The target is the HTH-type transcriptional repressor YvoA, from Bacillota: MESRIDGGEMEKVKEVRYLAIYKQLKEKIENGEYKQGDKLKTEKELQMEYGVSRDTIRKALANLENEDYIIKRPALGTFVRHKKSDYQLTKLESFTEQMKSRGIRPSSEFVSIELITLQSRHIVRELQLEDTEKCYRITRIRKGDESPMAYEIAYVPQKLCPNMQKYLDDTSSLYQIYEEVYHHKIGDGKIKLEADMPGVEIQKSLGISHDSPVLRMECTTLLEDTTPLYYVECYYIGAKYYFSAVLSRK

The starting design is a 90-residue minibinder: GRRRFTFRFPDLRIEVEERDLDDDDNVVGVIVTPFRDDDGTIIIFAIVRTRDGRLYAFFFALRPNADWANRFMRLPDGTRFVLTVRRVPS

Predicted complex (target, then binder):
């Protein structure tokens, strides 16, 4: 997709093309169209398929190789390699930390913050709240490099983060607020993941259609003393995100 | 700028505040009309006028179980403001 014209238009056109091809191949690897160990088409075959120069294909493949999506084996060809995430499910990281570790600039669009009394028995149990205790309900669109990634609803007990609304803006990390403003020592998190389809609000907020699957994550995060700090429901665009872990057999 | 509105229902008062997020005086008028749904939801209909004369209409809801809500707004021309809606028992 071309956006602007300047004195380097021919070089920028080539740069845009190789990025598009790189993203298409990366998507095919990530969505399982290419499986671990599959042999990729040769550079010549890819040139013919995409209608681009050898240099353009070479740049796209170099990016994939540098990110460990492919491996070249002399005399045998180029093979798909699924880069394992170093984000194990047993290690709790904020969205901000996850994006930064991947070299992606995190940001958020704030939708709303509400002070409520919870009506959900599930969330009340997860947060161990009394009937009269209040909770913030914080709704954000989470973004990477300005692109929507997830729709997030966080529930935070007011007693643990009084006046939390004063510290929130589009650049805020909730984890940073918990740790630096409220001095909470964050312990373990319990995560559930499931496939889901987006409701209308999620479709509009993320710019996706009704038939674009999402990964629904819910997480209850505890303080070190096991007091529940927050409960979050997060809907990730399925085409853009996956979760992985390395698990030991014993 | 800031603009404040108060509305009375038989069993509660609704306070609405509009607060500009930029120091450009681009919001020149605000009209707010609350409605109460059967389940106790307060629906806020707001009309915002900008300096160029355009009008923008918005709805948002305050849940029956919510004491207050802040809704962050960005108009197509980039103008930013916050609507705050609060329940005050009578």
């Amino acid at each position: 997709m071309e956006s602007r014209i300047d004195g380097g238009e021919m070089e920028k056109v080539k740069e845009v093309r190789y990025l598009a091809i790189y993203k298409q191949l990366k998507e095919k690897i990530e969505n399982g169209e290419y499986k671990q160990g599959d042999k990729l088409k040769t550079e010549k075959e890819l040139q013919m398929e995409y209608g681009v120069s050898r240099d353009t294909i070479r740049k796209a493949l170099a990016n994939l190789e540098n990110e460990d999506y492919i491996i070249k084996r002399p005399a045998l060809g180029t093979f798909v390699r699924h880069k394992k995430s170093d984000y194990q499910l047993t290690k709790l990281e904020s969205f901000t930390e996850q994006m930064k570790s991947r070299g992606i600039r995190p940001s958020s669009e704030f939708v709303s913050i509400e002070l409520i009394t919870l009506q959900s028995r599930h969330i009340v149990r997860e947060l161990q709240l009394e009937d009269t205790e209040k909770c913030y309900r914080i709704t954000r669109i989470r973004k990477g490099d300005e692109s929507p990634m997830a729709y997030e609803i966080a529930y935070v007990p007011q007693k643990l983060c009084p006046n939390m609304q004063k510290y929130l803006d589009d650049t805020s990390s909730l984890y940073q607020i918990y740790e630096e403003v409220y001095h909470h020592k964050i312990g373990d998190g319990k995560i559930k993941l499931e496939a889901d389809m987006p409701g209308v609000e999620i479709q509009k907020s993320l710019g996706i259609s009704h038939d674009s699957p999402v990964l629904r994550m819910e997480c209850t995060t505890l303080l070190e003393d096991t007091t529940p700090l927050y409960y979050v429901e997060c809907y990730y665009i399925g085409a853009k995100y996956y979760f992985s872990a390395v698990l030991s057999r014993k | 700028g800031r603009r404040r509105f108060t509305f009375r229902f038989p069993d509660l008062r609704i306070e609405v505040e509009e607060r500009d997020l930029d120091d450009d005086d681009n919001v020149v008028g605000v009209i707010v009309t609350p409605f109460r749904d059967d389940d106790g939801t307060i629906i806020i209909f707001a009309i915002v006028r900008t300096r160029d004369g355009r009008l923008y209409a918005f709805f948002f809801a305050l849940r029956p179980n919510a004491d207050w809500a802040n809704r962050f707004m960005r108009l197509p021309d980039g103008t930013r403001f916050v609507l705050t809606v609060r329940r005050v028992p009578s």

The site centres on a target strand running from Glu109 to Ile116 and on the loop that follows it. The binder's sixth strand pairs with it: Asp67 and Trp68 make backbone hydrogen bonds to target Leu115, Asn70 to Ile113, and Phe72 to Val111. Throughout, residues numbered above 100 are the target's, and the rest are the binder's. However plausible they look, all structures and binding outcomes here are computed, not measured.

What does N70T do in the middle of the pairing strand? It is predicted to stabilize the complex, and the variant becomes the parent, the design on which further changes are made. Threonine keeps the backbone hydrogen bond to target Ile113 but loses asparagine's packing against it, while binder Phe72 gains contact with Val111. The benefit may come from the preference of β-branched residues for strands.

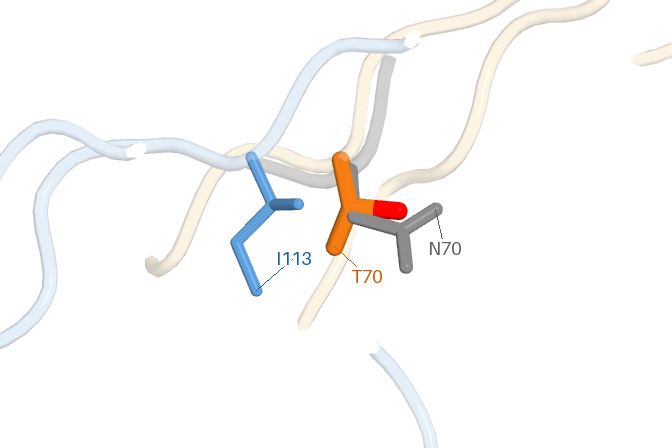
N70T beside target Ile113, with the old side chain gray, the new one orange and target residues blue. Each close-up shows one of several predicted models, with close polar atoms joined by dashes; the discussion ignores those that don't recur across predictions.

Does T33R, in the binder's third strand, make a difference? It ranks about the same and is not kept. Neither residue holds a contact with the target, and the loss of binder Phe72's packing against Val111 has no evident cost.

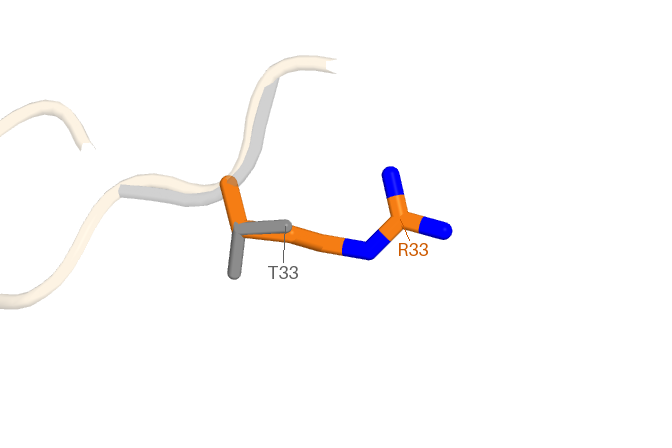
T33R, with no target residue near enough to draw.

What if R63L removes a charge from a binder loop? Predicted binding is essentially unchanged, so the parent stays. Arg63 forms a salt bridge with target Glu114 but also lies near the positive Arg137, whereas leucine only grazes Arg137. Losing an attraction and a repulsion together may even out.

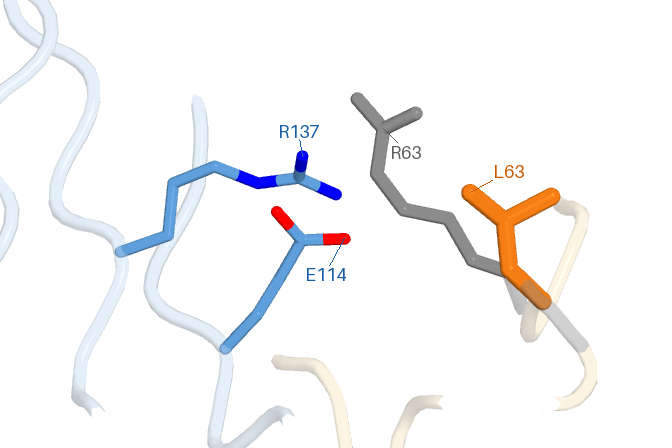
R63L with target Glu114 and Arg137.

How does the charge reversal D67R fare? The variant is expected to be a weaker binder and is dropped. Arginine retains the backbone bond to target Leu115 and the packing against Leu115 and Lys134, but cannot replace aspartate's salt bridge to Lys134. That lost charge pair is the likely cause.

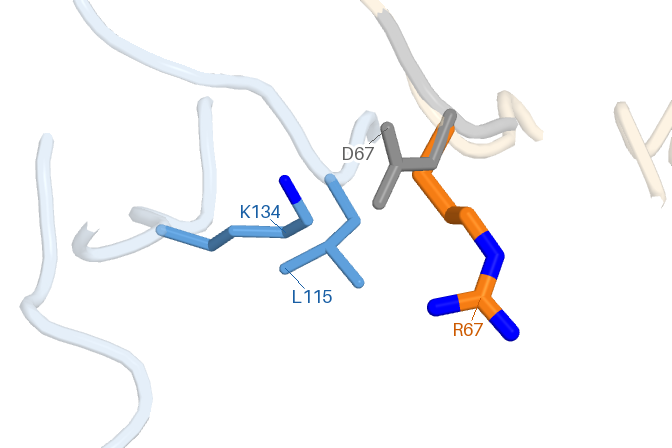
D67R with target Leu115 and Lys134.

What comes of A66Y, in the loop just before the pairing strand? It ranks far worse than the parent. Ala66 lightly brushes target Leu115 and Ile116, and with tyrosine there the binder has no reliable placement. A large ring probably does not fit so close to the target strand.

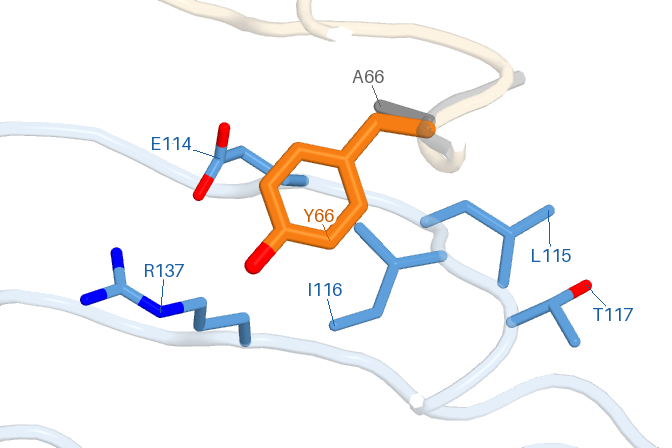
A66Y overlaid on the parent's pose, with target Glu114, Leu115, Ile116, Thr117 and Arg137.

What is the effect of N65H/W68S/T70N? Together these changes are predicted to destabilize the complex greatly. In the parent, loop residue Asn65 hydrogen-bonds to the backbone of target Thr117 and rests against Gln119, while Trp68 lies against Ile113, Glu114, Leu115, Tyr136 and Gln165. The variant finds no dependable binding position. Serine cannot cover the surface that tryptophan does, but the trial also alters the loop and undoes N70T, so the blame cannot be assigned.

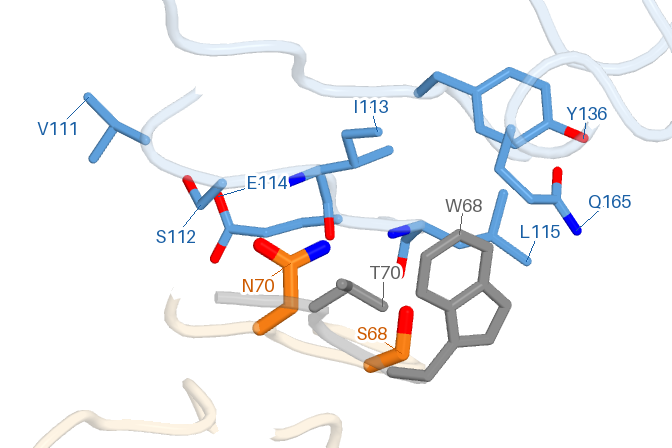
W68S/T70N overlaid on the parent's pose, with target Val111 to Leu115, Tyr136 and Gln165.

Where does N65Y/D67L/R80N leave the design? It is predicted to bind far worse, and its position on the target becomes uncertain. The changes remove the Asn65 side chain and the charges behind the salt bridges from Asp67 to target Lys134 and from Arg80, in the seventh strand, to target Asp170. Any of these polar losses could contribute.

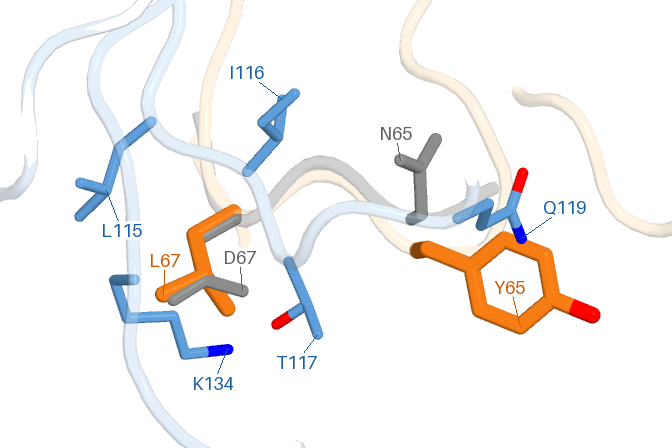
N65Y/D67L overlaid on the parent's pose, with target Leu115, Ile116, Thr117, Gln119 and Lys134.

How does D67E compare with the parent? The two rank about level, and Asp67 stays. Glutamate no longer packs against target Lys134, yet keeps the salt bridge to it and the contacts with Leu115. Set beside D67R, this suggests that negative charge matters more here than exact length.

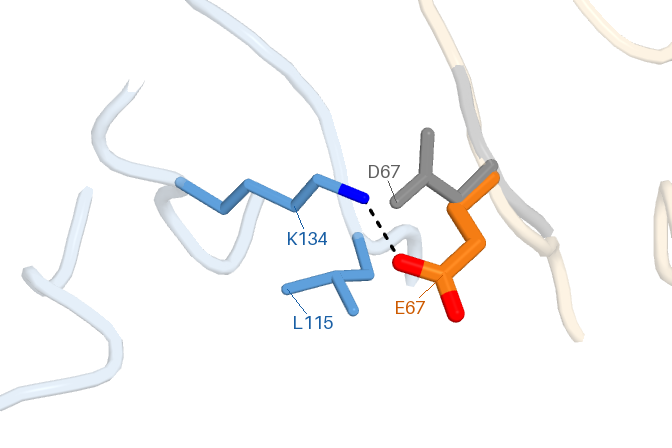
D67E with target Leu115 and Lys134.

What happens with T70N/R74K/R80E? This variant is expected to be a much weaker binder, and it shifts on the target. Position 70 keeps its backbone bond to Ile113, but Lys74 loses arginine's faint contact with Glu109, and Glu80 puts a negative charge beside target Asp170 where there was a salt bridge. Repulsion is a plausible cause, though the trial does not separate it from the other changes.

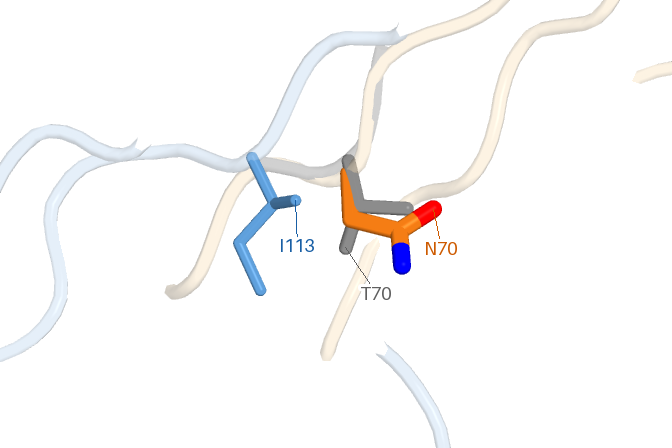
T70N with target Ile113.

How does the pairing strand respond to W68N/T70M/R71M? The design ranks far worse, with no trustworthy bound structure. It gives up Trp68's broad packing, the strand-favoring Thr70, and Arg71, which rests on target Ser112. A small amide and flexible methionines may be poor substitutes, but their individual effects are unknown.

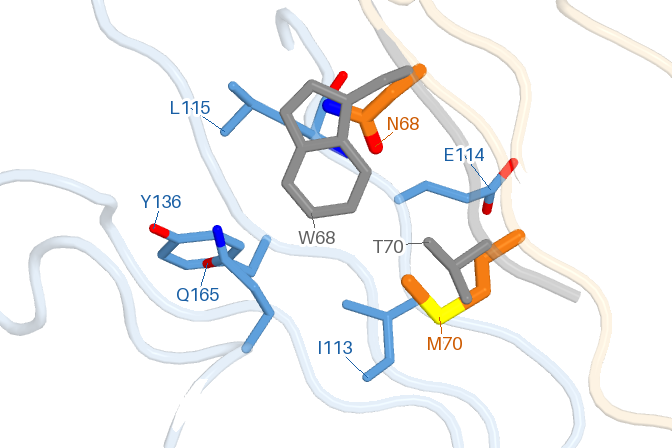
W68N/T70M overlaid on the parent's pose, with target Ile113, Glu114, Leu115, Tyr136 and Gln165.

And W68M/T70Y/R71L, at the same positions? This combination is predicted to bind far worse than the parent, and it too lacks a settled placement. Methionine is hydrophobic but has no flat ring to spread from the target strand to Tyr136 and Gln165. Shape may therefore matter at position 68, although the other changes could also be responsible.

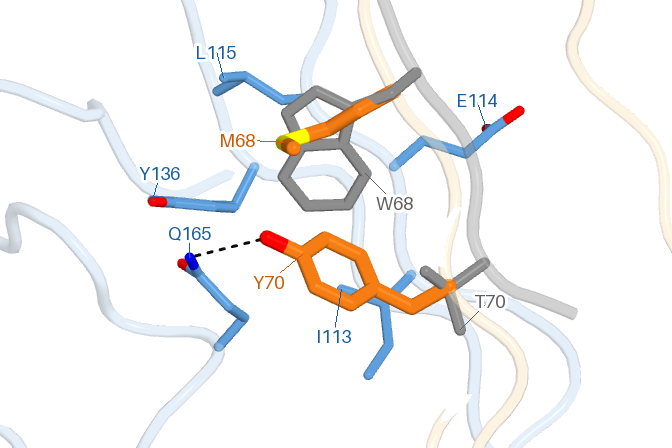
W68M/T70Y with target Ile113, Glu114, Leu115, Tyr136 and Gln165.

What if R63F/R71I/R74A swaps three arginines for nonpolar residues? The swap is predicted to destabilize the complex severely. In the parent, Arg63 pairs with target Glu114, Arg71 lies against Ser112 and Arg74 just reaches Glu109, while the variant cannot be placed with confidence. Since R63L alone is neutral, suspicion falls on the other two arginines, the new phenyl ring or the combined loss of charge.

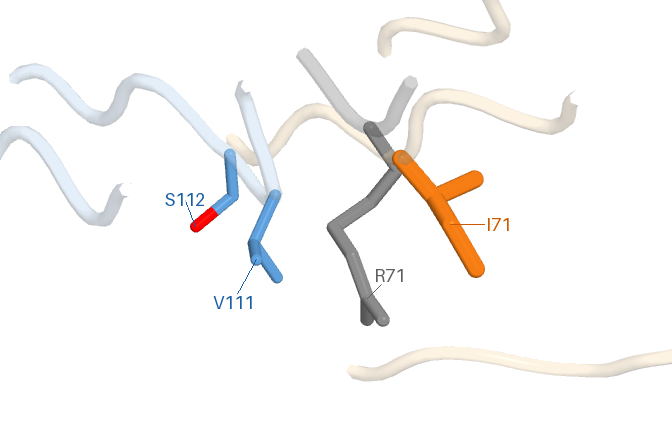
R71I overlaid on the parent's pose, with target Val111 and Ser112.

What does A69I/F72Q/V82F do in the sixth and seventh strands? The result is expected to be a stronger binder and becomes the parent. Ile69 keeps alanine's contact with target Glu114 and also reaches Ser112. Gln72 gives up phenylalanine's packing against Val111, Ser112 and Ile113, but retains the backbone bond to Val111 and contact with Phe110, and adds hydrogen bonds to Asp170 and the Phe110 backbone. Phe82 meets target Phe110, where valine had no lasting contact.

Elsewhere, binder Arg74 gains a salt bridge to Asp170, and Asp67 loses its packing against Lys134. The new packing and polar bonds probably outweigh the losses, but no single change can take the credit.

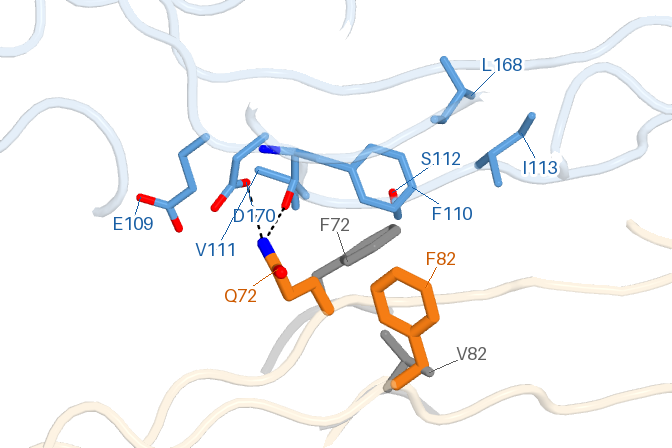
F72Q/V82F with target Glu109 to Ile113, Leu168 and Asp170.

What follows from I31R/F45D, in the third and fourth strands? The pair ranks better and is carried forward into the parent. Both changes replace hydrophobic residues with charged ones, but neither position steadily touches the target before or after, so the contacts do not explain the gain.

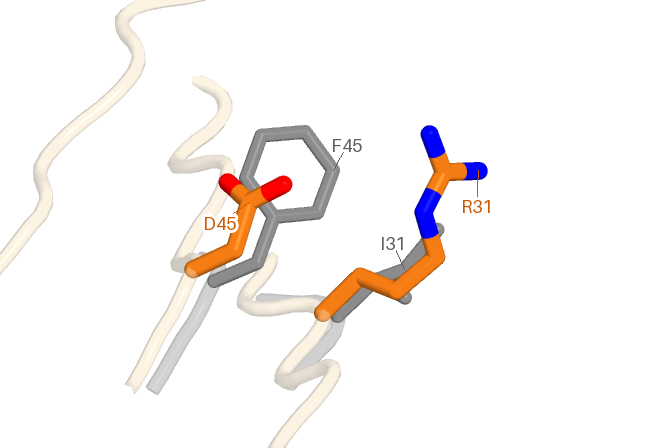
I31R/F45D, with no target residue near enough to draw.

How does T33R behave in this parent? Once again the ranking hardly moves, and Thr33 stays. The position still makes no consistent contact with the target.

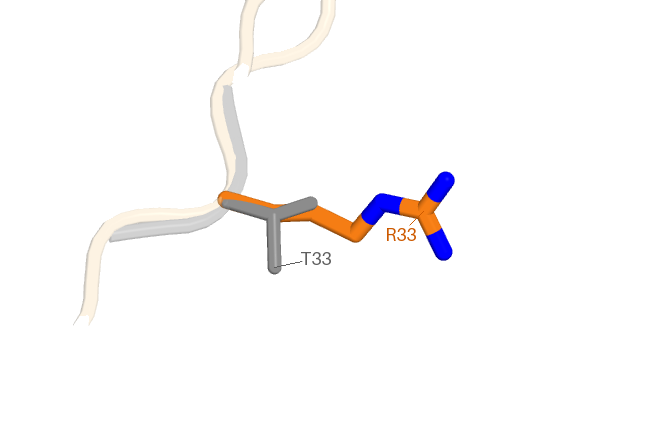
T33R in the updated parent, with no target residue near enough to draw.

What about R54E/F58R, in the fifth strand? The variant is predicted to bind about as well as the parent and is not adopted. Neither the old nor the new residues engage the target, which may be why such large chemical changes are tolerated.

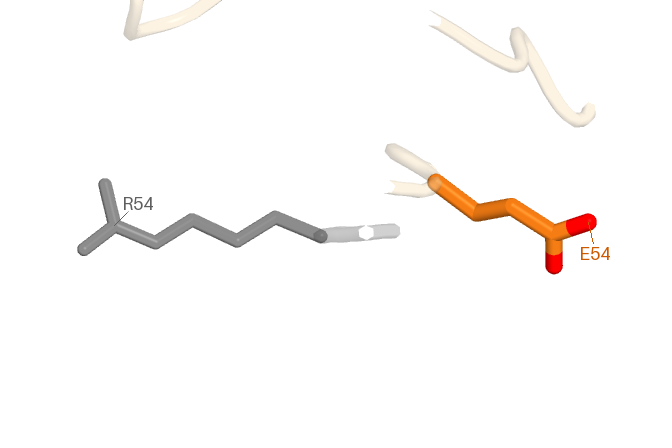
R54E, with no target residue near enough to draw.

What do the loop changes D25F/R63L bring? Expected binding stays much the same, so neither is kept. Position 25 has no regular target contact with either side chain. In this parent Arg63 has none either, and leucine merely skims Glu114 and Arg137, so there seems little to lose or gain.

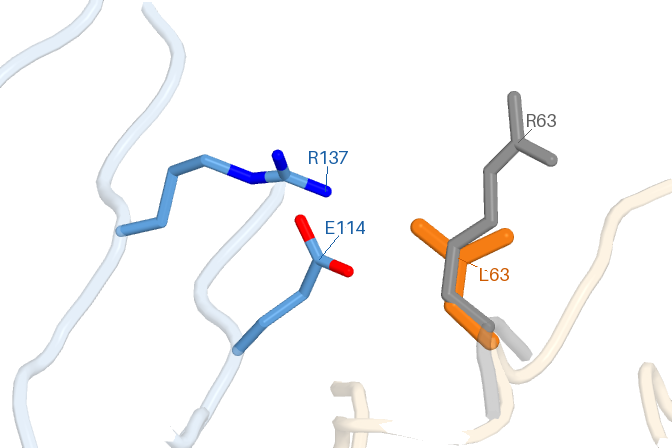
R63L with target Glu114 and Arg137.

What results when W68H/R71H puts two histidines in the pairing strand? The design ranks far worse, and no convincing bound arrangement emerges. Histidine is aromatic, but smaller and more polar than tryptophan, and probably cannot fill its place against target Ile113, Leu115 and Tyr136. Replacing Arg71, which lies against Ser112, may add to the damage.

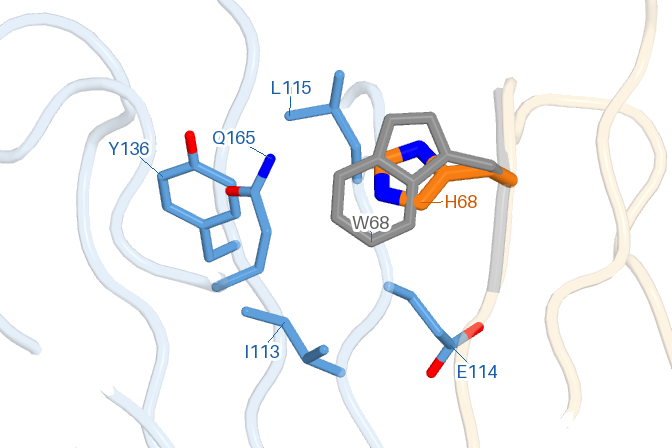
W68H overlaid on the parent's pose, with target Ile113, Glu114, Leu115, Tyr136 and Gln165.

The best design overall carries I31R/F45D/A69I/N70T/F72Q/V82F. It ranks far better than the start, and its interface is predicted with confidence.

Its sequence is: GRRRFTFRFPDLRIEVEERDLDDDDNVVGVRVTPFRDDDGTIIIDAIVRTRDGRLYAFFFALRPNADWITRQMRLPDGTRFFLTVRRVPS

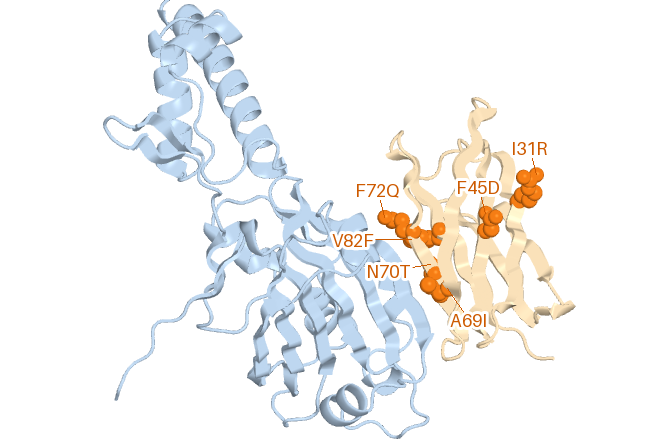
The final complex, with the target pale blue, the binder pale orange and side chains that differ from the start as orange spheres.

Against this target, the predictions favor a binder strand that pairs backbone to backbone with Val111, Ile113 and Leu115, extended by binder Asn65 bonding to Thr117. Trp68 supplies the broadest packing and appears to be the anchor: every variant lacking it ranks far worse, though it is never changed alone. Small alanine at 66 and β-branched threonine at 70 suit the fit, with Arg71 lying against target Ser112. Isoleucine at 69, hydrogen-bonding glutamine at 72 and aromatic phenylalanine at 82 are favored as a set, the latter two meeting target Phe110.

The predictions also favor matched charges: an acidic residue at 67 for target Lys134, and arginines at 74 and 80 for the acidic patch of Glu109 and Asp170. Arg31 and Asp45 help as a pair for reasons the interface does not reveal, while positions 25, 33, 54 and 58 are indifferent to the changes tried, as is 63 to leucine. The changes to avoid are a bulky ring at 66, a positive charge at 67, and combinations that shrink Trp68 or strip the interface of its charge pairs.